Redesigning a minibinder against Orf81, one round at a time

The binder covers a largely greasy patch on Orf81, a protein from Enterobacterales, where two helical stretches far apart in the sequence lie close together and loops add polar and positively charged groups at the edges. The binder is a minibinder of 73 residues. Everything below is computed, not measured: a structure prediction model supplied the poses, and its scoring of the interface decided whether each change counted as a gain or a loss.

Target, Orf81 (possibly one domain of the full protein): MLSLIPHENSQISRSAITPYFNYEKAVALRRMALKAGASLPRYLLAPEITVLLDYLPDLRQRLLFDTLWNTGARINECLVLTPGDFELDGAGPFVTLKTLKQRHRGPGRPENGEALKRIVPLSDPAYVRRLQEYAATMKITRRKPLWPMKSDDTARNWLKAAVQRAERDGVTFTIPITPHTFRHSFAMHLLQNGLPFKVLQAYMGHQDTKSTEIYTRIFALDVGHQYGVRFSMDTLDARALLLP

Starting binder: DEEEERGIAILDRTVERLRAAQSEEEIARVYRSGLEQLKDPEMRNNLAFQALLVALDRTGDADRAERIYRELA

The two are predicted to dock like this:
């Protein structure tokens, strides 16, 4: 057993899965995977995301992308989230993500199916605090969307502006930055921290079936909290890691 | 379905063996064995990523880890 389980003489604990991956190793790994022609998505590392989030100018914008980063949600799943979709008061905070299932048989317009659900753990306490503070500050009630827009165009424009502000400060990103970037980065972040493929695939909603909701609620949620992967880091520390 | 579930089980088992591997030769052998059994491109990419991660952890040397990956490709 490797990085997820300490050597035989060590206790297995939540703390053995540290909040921060070694940045130099993570950069080398990303470079090797891309250079070697692996068909991996383009993604950012936690320090890079932390700095990018700091270039979003207000709490509403920051929390949107902070949520994509912490949940791996698709942008359309994220934009419909309400405070009621979050369970924050228990020992294992989580969010319920919903995707409309479409059935495509024969000609004609697609039919809307019932929403499919999946549970994603929120294992980073700092994110949970920021979410709670945001909802309270903005006085968002249980059934109202956390964000005011219905289209991802606004989110894309917010990101474009943030990247431009970063560039004026001399901070550049080597990949295109879109809402999908955060979802890809979530997946790679968990993968680097050793989560089983089946668990990750379930959080990503790749198989979107009724069995996915049961699996995530009964099993994967506990696994996610046992790994305790952290997403948040100090902004000054993140900037220091990105300096030449 | 059943083929996908079999593939996932193979992947998870192979990753566990990679993480237990103690040498470059063992990493390569375990990776190749798993790759021969996996058809799904996403699973094959995940296995490759895990092999690279293990190789980097063991050697501490990105060039050496990359050579291991190239031998696996």
């Amino acid at each position: 057993m490797l990085s997820l389980i300490p050597h035989e003489n060590s206790q297995i604990s939540r703390s053995a899965i540290t909040p921060y991956f070694n940045y130099e190793k993570a950069v080398a790994l990303r470079r090797m995977a891309l250079k070697a022609g692996a068909s991996l998505p383009r993604y950012l590392l936690a320090p890079e995301i932390t700095v990018l989030l700091d270039y979003l100018p207000d709490l509403r914008q920051r929390l949107l992308f902070d949520t994509l980063w912490n949940t791996g949600a698709r942008i359309n799943e994220c934009l419909v989230l309400t405070p009621g979709d979050f369970e924050l008061d228990g020992a294992g905070p989580f969010v319920t993500l919903k995707t409309l299932k479409q059935r495509h048989r024969g000609p004609g317009r697609p039919e809307n199916g019932e929403a499919l659900k999946r549970i994603v753990p929120l294992s980073d306490p700092a994110y949970v605090r920021r979410l709670q503070e945001y909802a309270a500050t903005m006085k968002i009630t249980r059934r109202k969307p956390l964000w005011p827009m219905k289209s991802d165009d606004t989110a894309r424009n917010w990101l474009k502006a943030a990247v431009q502000r970063a560039e004026r400060d001399g901070v550049t990103f080597t990949i295109p930055i879109t809402p999908h970037t955060f979802r890809h980065s979530f997946a790679m972040h968990l993968l680097q921290n050793g989560l089983p493929f089946k668990v990750l695939q379930a959080y990503m909603g790749h198989q979107d079936t009724k069995s996915t909701e049961i699996y995530t609620r009964i099993f994967a949620l506990d696994v996610g909290h046992q790994y305790g992967v952290r997403f948040s880091m100090d902004t000054l520390d993140a900037r220091a890691l990105l300096l030449p | 379905d059943e083929e996908e579930e079999r593939g996932i089980a193979i992947l998870d088992r192979t990753v566990e063996r990679l993480r237990a591997a103690q040498s470059e030769e063992e990493i390569a052998r375990v990776y190749r064995s798993g790759l021969e059994q996996l058809k799904d491109p996403e699973m094959r990419n995940n296995l490759a990523f895990q092999a690279l991660l293990v190789a980097l952890d063991r050697t501490g040397d990105a060039d050496r880890a990359e050579r291991i990956y190239r031998e696996l490709a």

On the target, Leu29, Met32 and Ala33 form one nonpolar strip, with Lys25 at one end and Lys35 in the loop at the other. Met188 and Leu191 form a second strip, beside Gln192. Beyond a loop containing Gly194 and Pro196 comes Phe197, an exposed aromatic ring, followed by Lys198. Ser39 and Leu40 sit in another loop at the edge.

The binder's third helix runs across the middle of this patch. In the starting model its Phe49, Leu52, Leu53 and Leu56 lay on the nonpolar strips, and Asp57 paired with target Lys25. The first helix reached Phe197 through Ile8 and Leu11, and the fourth placed Glu66 near target Lys35. Each round below changed one or two binder residues in the best design so far, which at the outset was the starting binder.

1. The first round made a single mutation, phenylalanine 49 to asparagine, and it was predicted to be harmful. Residue 49 sits midway along the third helix, where the phenylalanine had rested against target Leu29, Met188, Leu191 and Gln192. The model could not place the variant reliably, so asparagine's own contacts cannot be read. A likely reason for the loss is that asparagine is smaller and polar, a poor substitute for an aromatic ring among nonpolar side chains. The starting binder remained the best design so far.

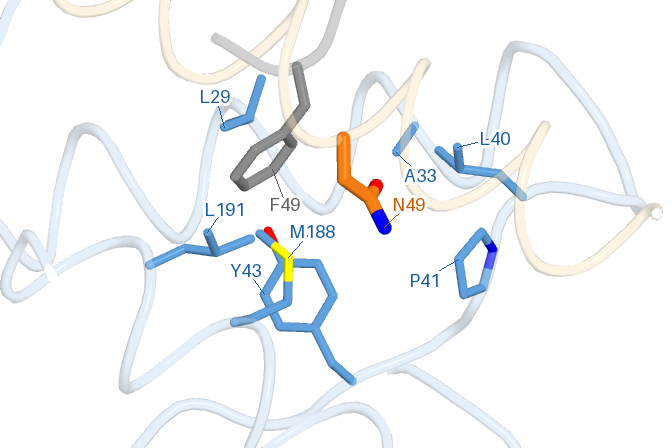
Phenylalanine 49 to asparagine, with target residues Leu29, Leu40, Met188 and Leu191 among those drawn; the old side chain is gray, the new one orange and the target's residues blue. Dashes in these pictures mark polar contacts in a single prediction; a bond that most other predictions lack is treated as absent in the text.

2. Next came isoleucine 8 to glutamine on the first helix together with arginine 70 to tyrosine near the binder's C-terminal end. The pair was less likely to bind than the starting binder, by the model. Isoleucine 8 had lain against target Phe197 and Lys198, while arginine 70 had sat close to Lys35, a positive charge facing another. Removing that repulsion might have been expected to help, but glutamine also gave up nonpolar contact with Phe197, which may have cost more. With no dependable pose for the variant, the two effects cannot be separated. The best design so far was unchanged.

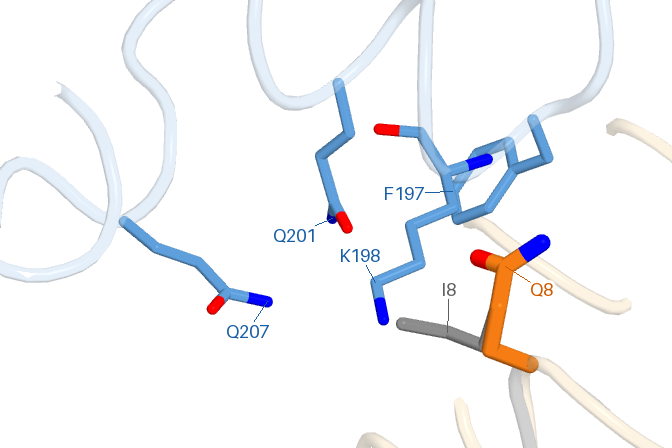
Isoleucine 8 to glutamine, laid onto the earlier design's pose, with target residues Phe197 and Lys198 among those drawn.

3. Asparagine 45 to leucine, tried alone, was predicted to be harmful. This residue lies on the third helix, one turn before phenylalanine 49, and in the starting model it only grazed target Ser39. So little contact was at stake that the old interface does not explain the result, and the variant had no trustworthy pose to fill the gap. The starting binder was kept.

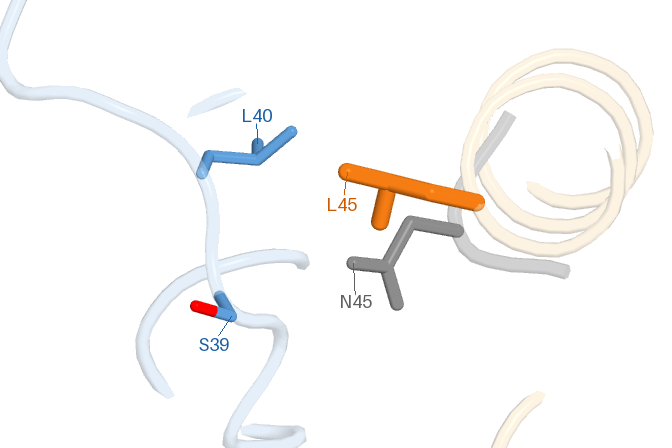
Asparagine 45 to leucine, beside target residues Ser39 and Leu40.

4. Aspartate 12 to glutamate was then paired with asparagine 45 to histidine, and the double variant was less likely to bind, by the model. Aspartate 12, on the first helix, had made a hydrogen bond to the backbone of target Phe197; asparagine 45 had made only its slight contact with Ser39. Glutamate keeps the negative charge but is longer, which may have disturbed that hydrogen bond. This is only a suggestion, since the variant's pose was uncertain and histidine 45 changed at the same time. The starting binder still stood as the best design so far.

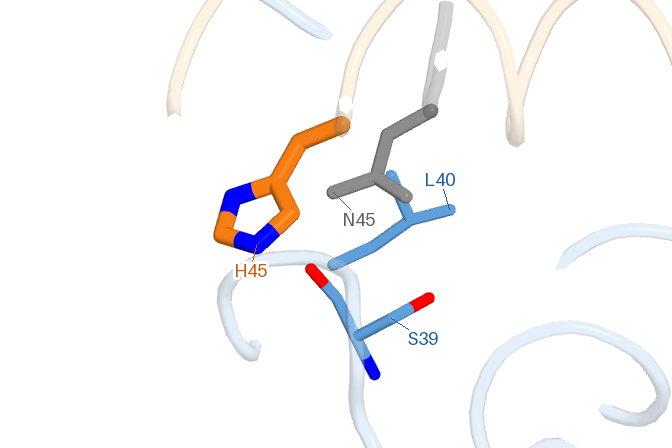
Asparagine 45 to histidine, beside target residues Ser39 and Leu40.

5. This round combined two neighboring mutations on the third helix, phenylalanine 49 to arginine and glutamine 50 to arginine. Together they were predicted to be harmful. Phenylalanine 49 had its broad nonpolar contact with Leu29, Met188 and Leu191 to lose, whereas glutamine 50 merely brushed Leu191. A positive charge is probably unwelcome where the ring had been, in keeping with the asparagine result, though the second arginine may have contributed. No reliable pose was available for the variant, and the starting binder was retained.

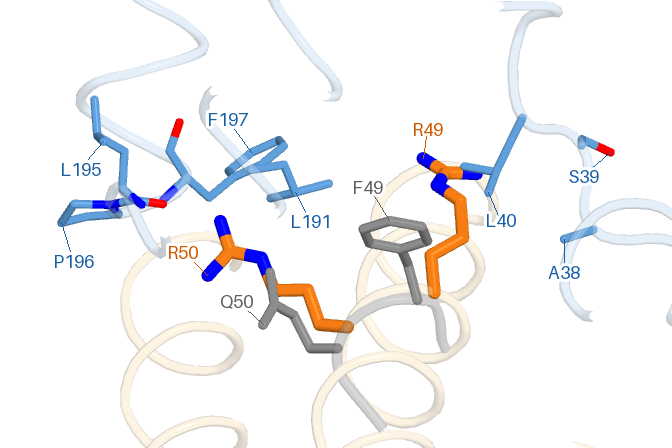
Phenylalanine 49 to arginine and glutamine 50 to arginine, laid onto the earlier design's pose, with target residues Leu40, Leu191 and Phe197 among those drawn.

6. Asparagine 46 to valine was the only mutation in this round, and the model rated it far more likely to bind. Residue 46, also on the third helix, had touched target Phe197 as asparagine; as valine it met both Phe197 and Leu191. Aspartate 12 gained as well, now lying against Pro196 and Phe197 and adding a hydrogen bond to the backbone of Lys198. Valine probably suits this spot because it presents a nonpolar surface to two nonpolar side chains. The valine variant became the best design so far.

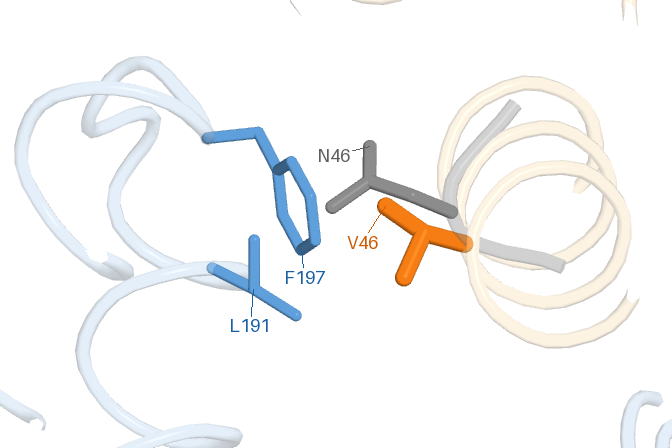
Asparagine 46 to valine, beside target residues Leu191 and Phe197.

7. Proline 41 to arginine, near the start of the third helix, and tyrosine 69 to valine, in the loop after the fourth, were tried together and predicted to be helpful. The contacts do not show why. Proline 41 had no steady partner, and arginine 41 did no more than skim target Ser39. Tyrosine 69 had rested on Ala36, and valine 69 lost that contact. The gain therefore belongs to the pair, with neither mutation singled out. Both were carried forward in the new best design so far.

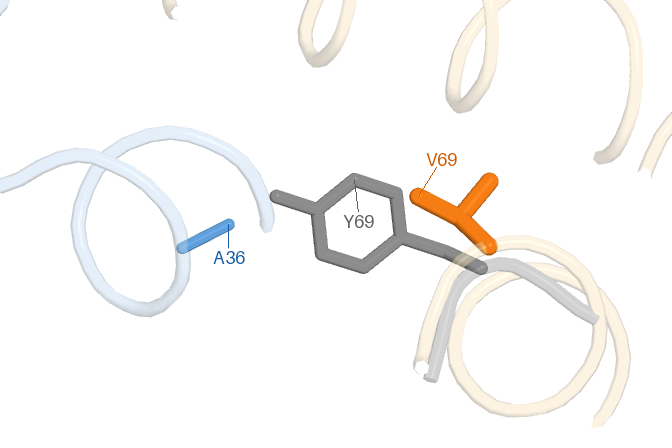
Tyrosine 69 to valine, beside target residue Ala36.

8. Aspartate 1 to glycine and aspartate 12 to leucine came next, and the pair was predicted to be severely harmful. Aspartate 1 had no steady contact with the target. Aspartate 12, by contrast, was hydrogen-bonded to the backbone of Phe197 and Lys198 and also lay against Pro196. Leucine cannot make side-chain hydrogen bonds, which is a plausible reason for the loss, although the variant's pose was unreliable and the glycine was not tested separately. The best design so far did not change.

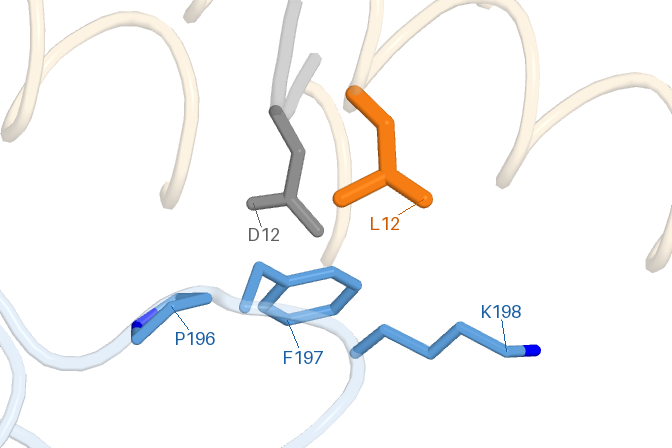
Aspartate 12 to leucine, beside target residues Pro196, Phe197 and Lys198.

9. Aspartate 12 to glutamate returned, this time with leucine 56 to glutamine, and the combination was far less likely to bind, by the model. Leucine 56, towards the end of the third helix, had covered target Leu29, Met32 and part of Lys25. Swapping it for a polar side chain may have weakened that nonpolar contact, while the longer glutamate may again have upset the hydrogen bonds made by aspartate 12. Without a dependable pose, the blame cannot be divided. Both mutations were dropped.

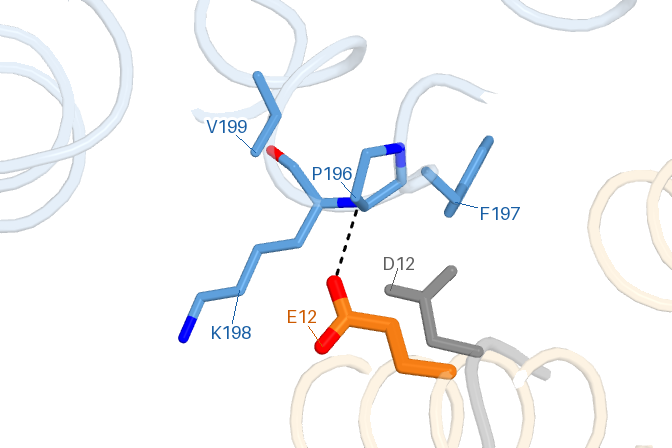
Aspartate 12 to glutamate, beside target residues Pro196, Phe197, Lys198 and Val199.

10. Asparagine 45 to alanine and alanine 48 to arginine, both on the third helix, were predicted to be helpful as a pair. Asparagine 45 had by now formed a hydrogen bond to target Ser39 and touched Leu40; alanine gave up the bond but stayed against both residues. Position 48, previously without a steady contact, gained a hydrogen bond from arginine to the backbone of Met32. Phenylalanine 49 also reached Leu40. The new hydrogen bond may have helped, but the two mutations were not separated. Together they entered the best design so far.

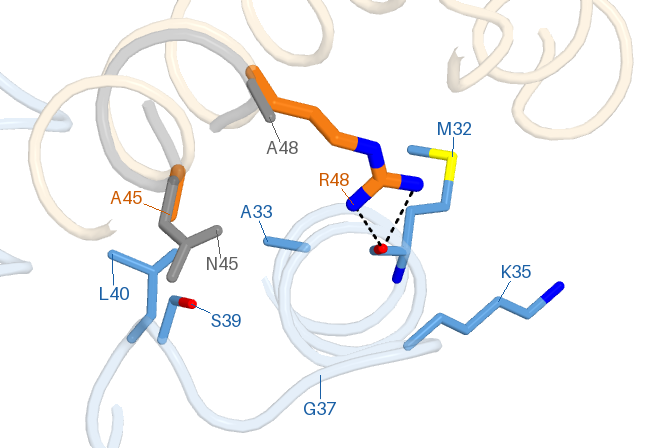
Asparagine 45 to alanine and alanine 48 to arginine, with target residues Met32, Ser39 and Leu40 among those drawn.

11. Leucine 56 to methionine, made alone, was predicted to be harmless, with binding about the same. Leucine had rested on target Lys25 and Leu29; methionine kept Lys25 but exchanged Leu29 for Met32. Both side chains are nonpolar and similar in size, which probably explains why the swap mattered so little. As it brought no gain, leucine 56 stayed in the best design so far.

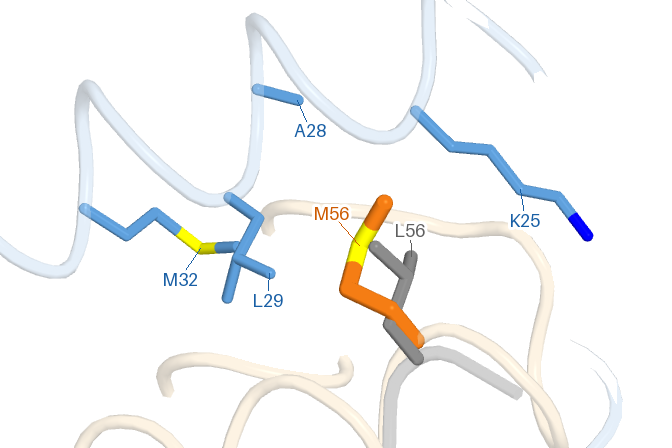
Leucine 56 to methionine, beside target residues Lys25, Ala28, Leu29 and Met32.

12. Arginine 41 to glutamate and arginine 48 to tyrosine were combined, and the result was predicted to be severely harmful. Arginine 41 had only skimmed target Ser39, and glutamate had no steady contact at all. Tyrosine 48 lost the hydrogen bond to the backbone of Met32 and found nothing in its place. The binder also moved on the target, and alanine 45 came away from Ser39. The lost hydrogen bond may be part of the reason, but the shift and the double change leave the cause open. The previous best was kept.

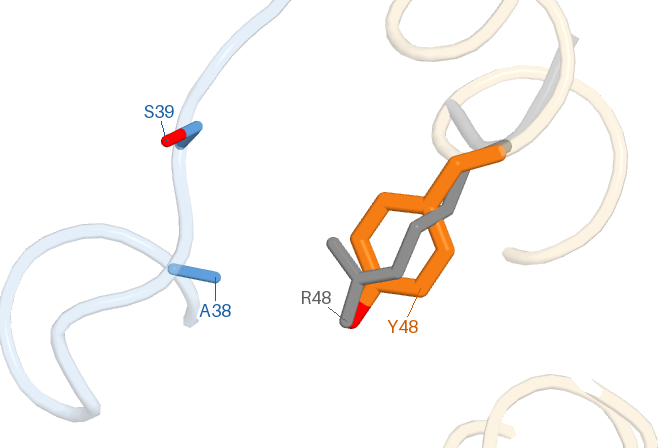
Arginine 48 to tyrosine, with the old binder laid onto the new pose, beside target residues Ala38 and Ser39.

13. Arginine 41 to leucine was paired with phenylalanine 49 to threonine, and the model made this variant far less likely to bind. Leucine 41 still grazed target Ser39, much as arginine had. At position 49 the change was drastic: phenylalanine had touched Leu29, Ala33, Leu40, Met188, Leu191 and Gln192, and threonine kept only Ala33. Leucine 56 also lost Leu29. Threonine is probably too small to cover the surface that the ring had covered, though leucine 41 may have played some part. Neither mutation was adopted.

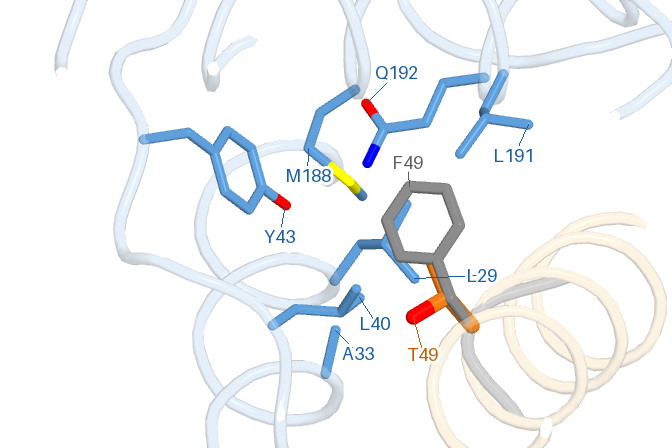
Phenylalanine 49 to threonine, with target residues Leu29, Ala33, Leu40, Met188 and Leu191 among those drawn.

14. Glutamate 42 to aspartate and arginine 48 to tyrosine together were predicted to be harmless, leaving binding about level. Aspartate 42 formed a hydrogen bond to target Ser39, which glutamate had only brushed. Tyrosine 48 gave up its predecessor's hydrogen bond to the backbone of Met32 but rested on Ala33. Elsewhere, glutamate 4 bonded to Gln207 and arginine 41 settled on Ser39, while alanine 45 lost Ser39 and phenylalanine 49 lost Ala33. These gains and losses may roughly cancel. Tyrosine 48 thus appears tolerable in this setting, unlike in its pairing with glutamate 41. The best design so far stayed as it was.

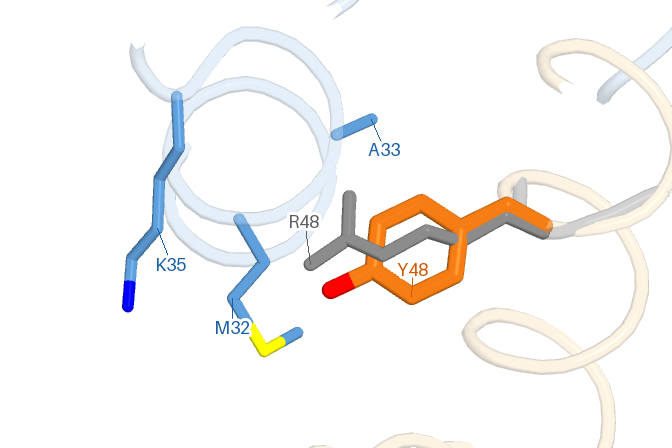
Arginine 48 to tyrosine, beside target residues Met32, Ala33 and Lys35.

15. On the first helix, glutamate 4 to alanine and arginine 19 to glutamate were tried together and predicted to be severely harmful. Glutamate 4 had made only a faint contact with target Gln201, and arginine 19 had lain against Gly194. In the variant the binder took up a different pose, in which glutamate 19 formed a salt bridge with target Arg42. Reversing the charge at position 19 may have favored that new partner, but the salt bridge did not make up for the interface left behind. The earlier design was retained.

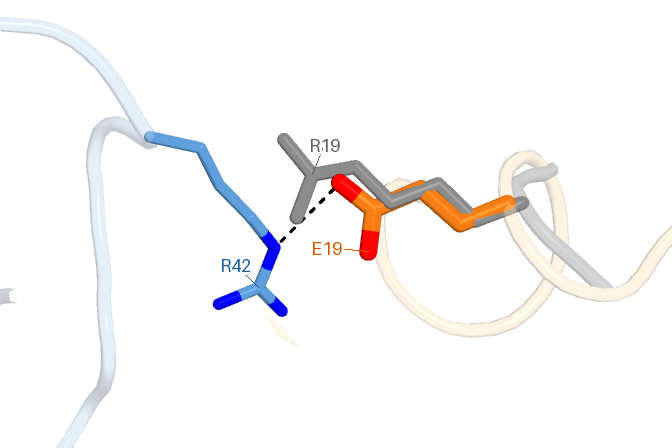
Arginine 19 to glutamate, with the old binder laid onto the new pose, beside target residue Arg42.

16. Valine 46 to phenylalanine was joined with glutamate 66 to methionine on the fourth helix, and the pair was far less likely to bind, by the model. Phenylalanine 46 touched target Met188 and Leu191 but no longer Phe197. Methionine 66 kept Met32 and added Ala33, yet lost the salt bridge with Lys35. The binder shifted, and aspartate 12 lost Pro196 and its backbone hydrogen bonds. Phenylalanine is nonpolar like valine but much larger, so its bulk may have forced the move; the lost charge at position 66 could also have contributed. Valine and glutamate were kept.

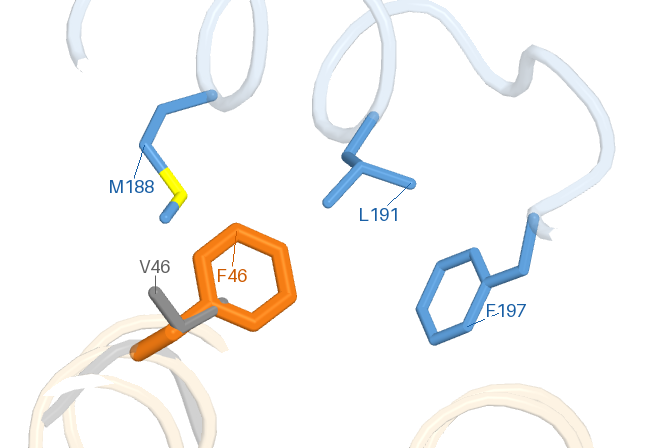
Valine 46 to phenylalanine, with the old binder laid onto the new pose, beside target residues Met188, Leu191 and Phe197.

17. Valine 46 to glutamate and leucine 53 to asparagine, both on the third helix, were predicted to be harmful in combination. Glutamate 46 still met target Phe197 but lost Leu191. Asparagine 53 kept Leu29 and gained hydrogen bonds to Lys25 and to the backbone of Gln192, where leucine had made nonpolar contact with Leu29 and Gln192. The added bonds did not rescue the variant, perhaps because a charge at position 46 suits its nonpolar neighbors badly. The best design so far held its place.

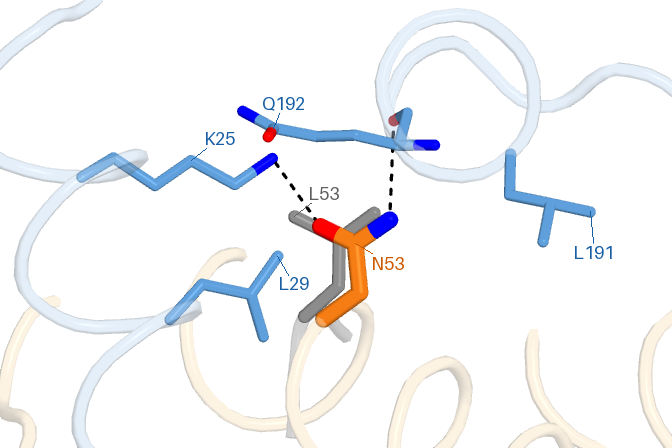
Leucine 53 to asparagine, beside target residues Lys25, Leu29, Leu191 and Gln192.

18. Arginine 48 to tryptophan and phenylalanine 49 to arginine were made together and predicted to be severely harmful. Tryptophan 48 covered target Met32, Ala33 and Ala36, a sizable new contact, but arginine 49 kept only Met188 of the phenylalanine's many partners. The binder shifted: leucine 52 gained Leu29, while alanine 45 lost Ser39 and Leu40 and leucine 56 lost Leu29. Moving the aromatic ring one position along evidently did not reproduce the old interface, and a positive charge at 49 probably fits its nonpolar surroundings poorly. Neither mutation was kept.

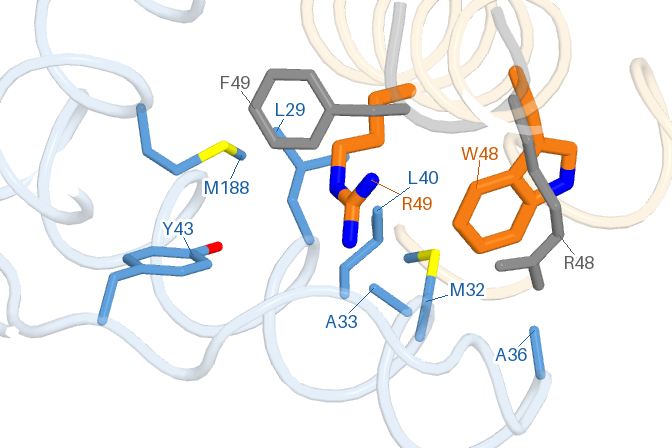
Phenylalanine 49 to arginine and arginine 48 to tryptophan, with target residues Leu29, Met32, Ala33 and Met188 among those drawn.

The overall best was therefore the design reached in round 10, carrying arginine 41, alanine 45, valine 46, arginine 48 and valine 69. The model rated it far more likely to bind than the starting binder, with a confidently placed interface.

Final binder: DEEEERGIAILDRTVERLRAAQSEEEIARVYRSGLEQLKDREMRAVLRFQALLVALDRTGDADRAERIVRELA

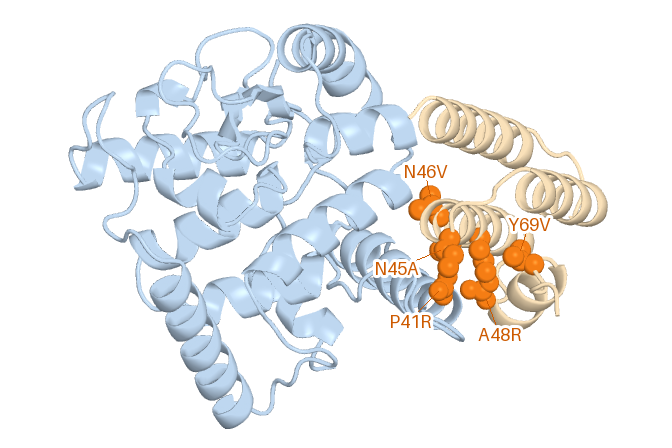
The whole final complex, with the target in pale blue, the binder in pale orange and the side chains that differ from the start shown as orange spheres.

What the predictions favor for this target is a nonpolar center held in place by a few well-placed polar contacts. Position 49 wants a large aromatic side chain: phenylalanine bridges both nonpolar strips, and asparagine, arginine and threonine were all predicted to be worse, asparagine on its own and the others alongside second mutations. Position 46 wants a compact nonpolar side chain facing Leu191 and Phe197. Valine's advantage over asparagine was isolated; the cases against phenylalanine and glutamate are less certain because each had a partner. Position 56 accepts leucine or methionine, while glutamine looked poor only in combination.

Around that center, aspartate 12 appears to be worth keeping for its hydrogen bonds to the backbone of Phe197 and Lys198, although its replacements were never tested alone. Alanine fits position 45 beside Ser39 and Leu40, where leucine alone and histidine in a pair fared worse. Arginine 48 offers a hydrogen bond to the backbone of Met32, but tyrosine was tolerated in one pairing, so that bond may not be essential. Acidic residues suit the lysines at the edges: glutamate 66 pairs with Lys35 and aspartate 57 with Lys25, the latter never tested by mutation. The benefit of arginine 41 and valine 69 remains unexplained.

The predictions advise against placing polar or charged groups in the nonpolar center, against excess bulk at position 46, and against judging a mutation by its new contacts alone. Several variants gained a salt bridge, a hydrogen bond or a broad aromatic contact and were still predicted to bind less well, often when the binder had shifted and older contacts were lost.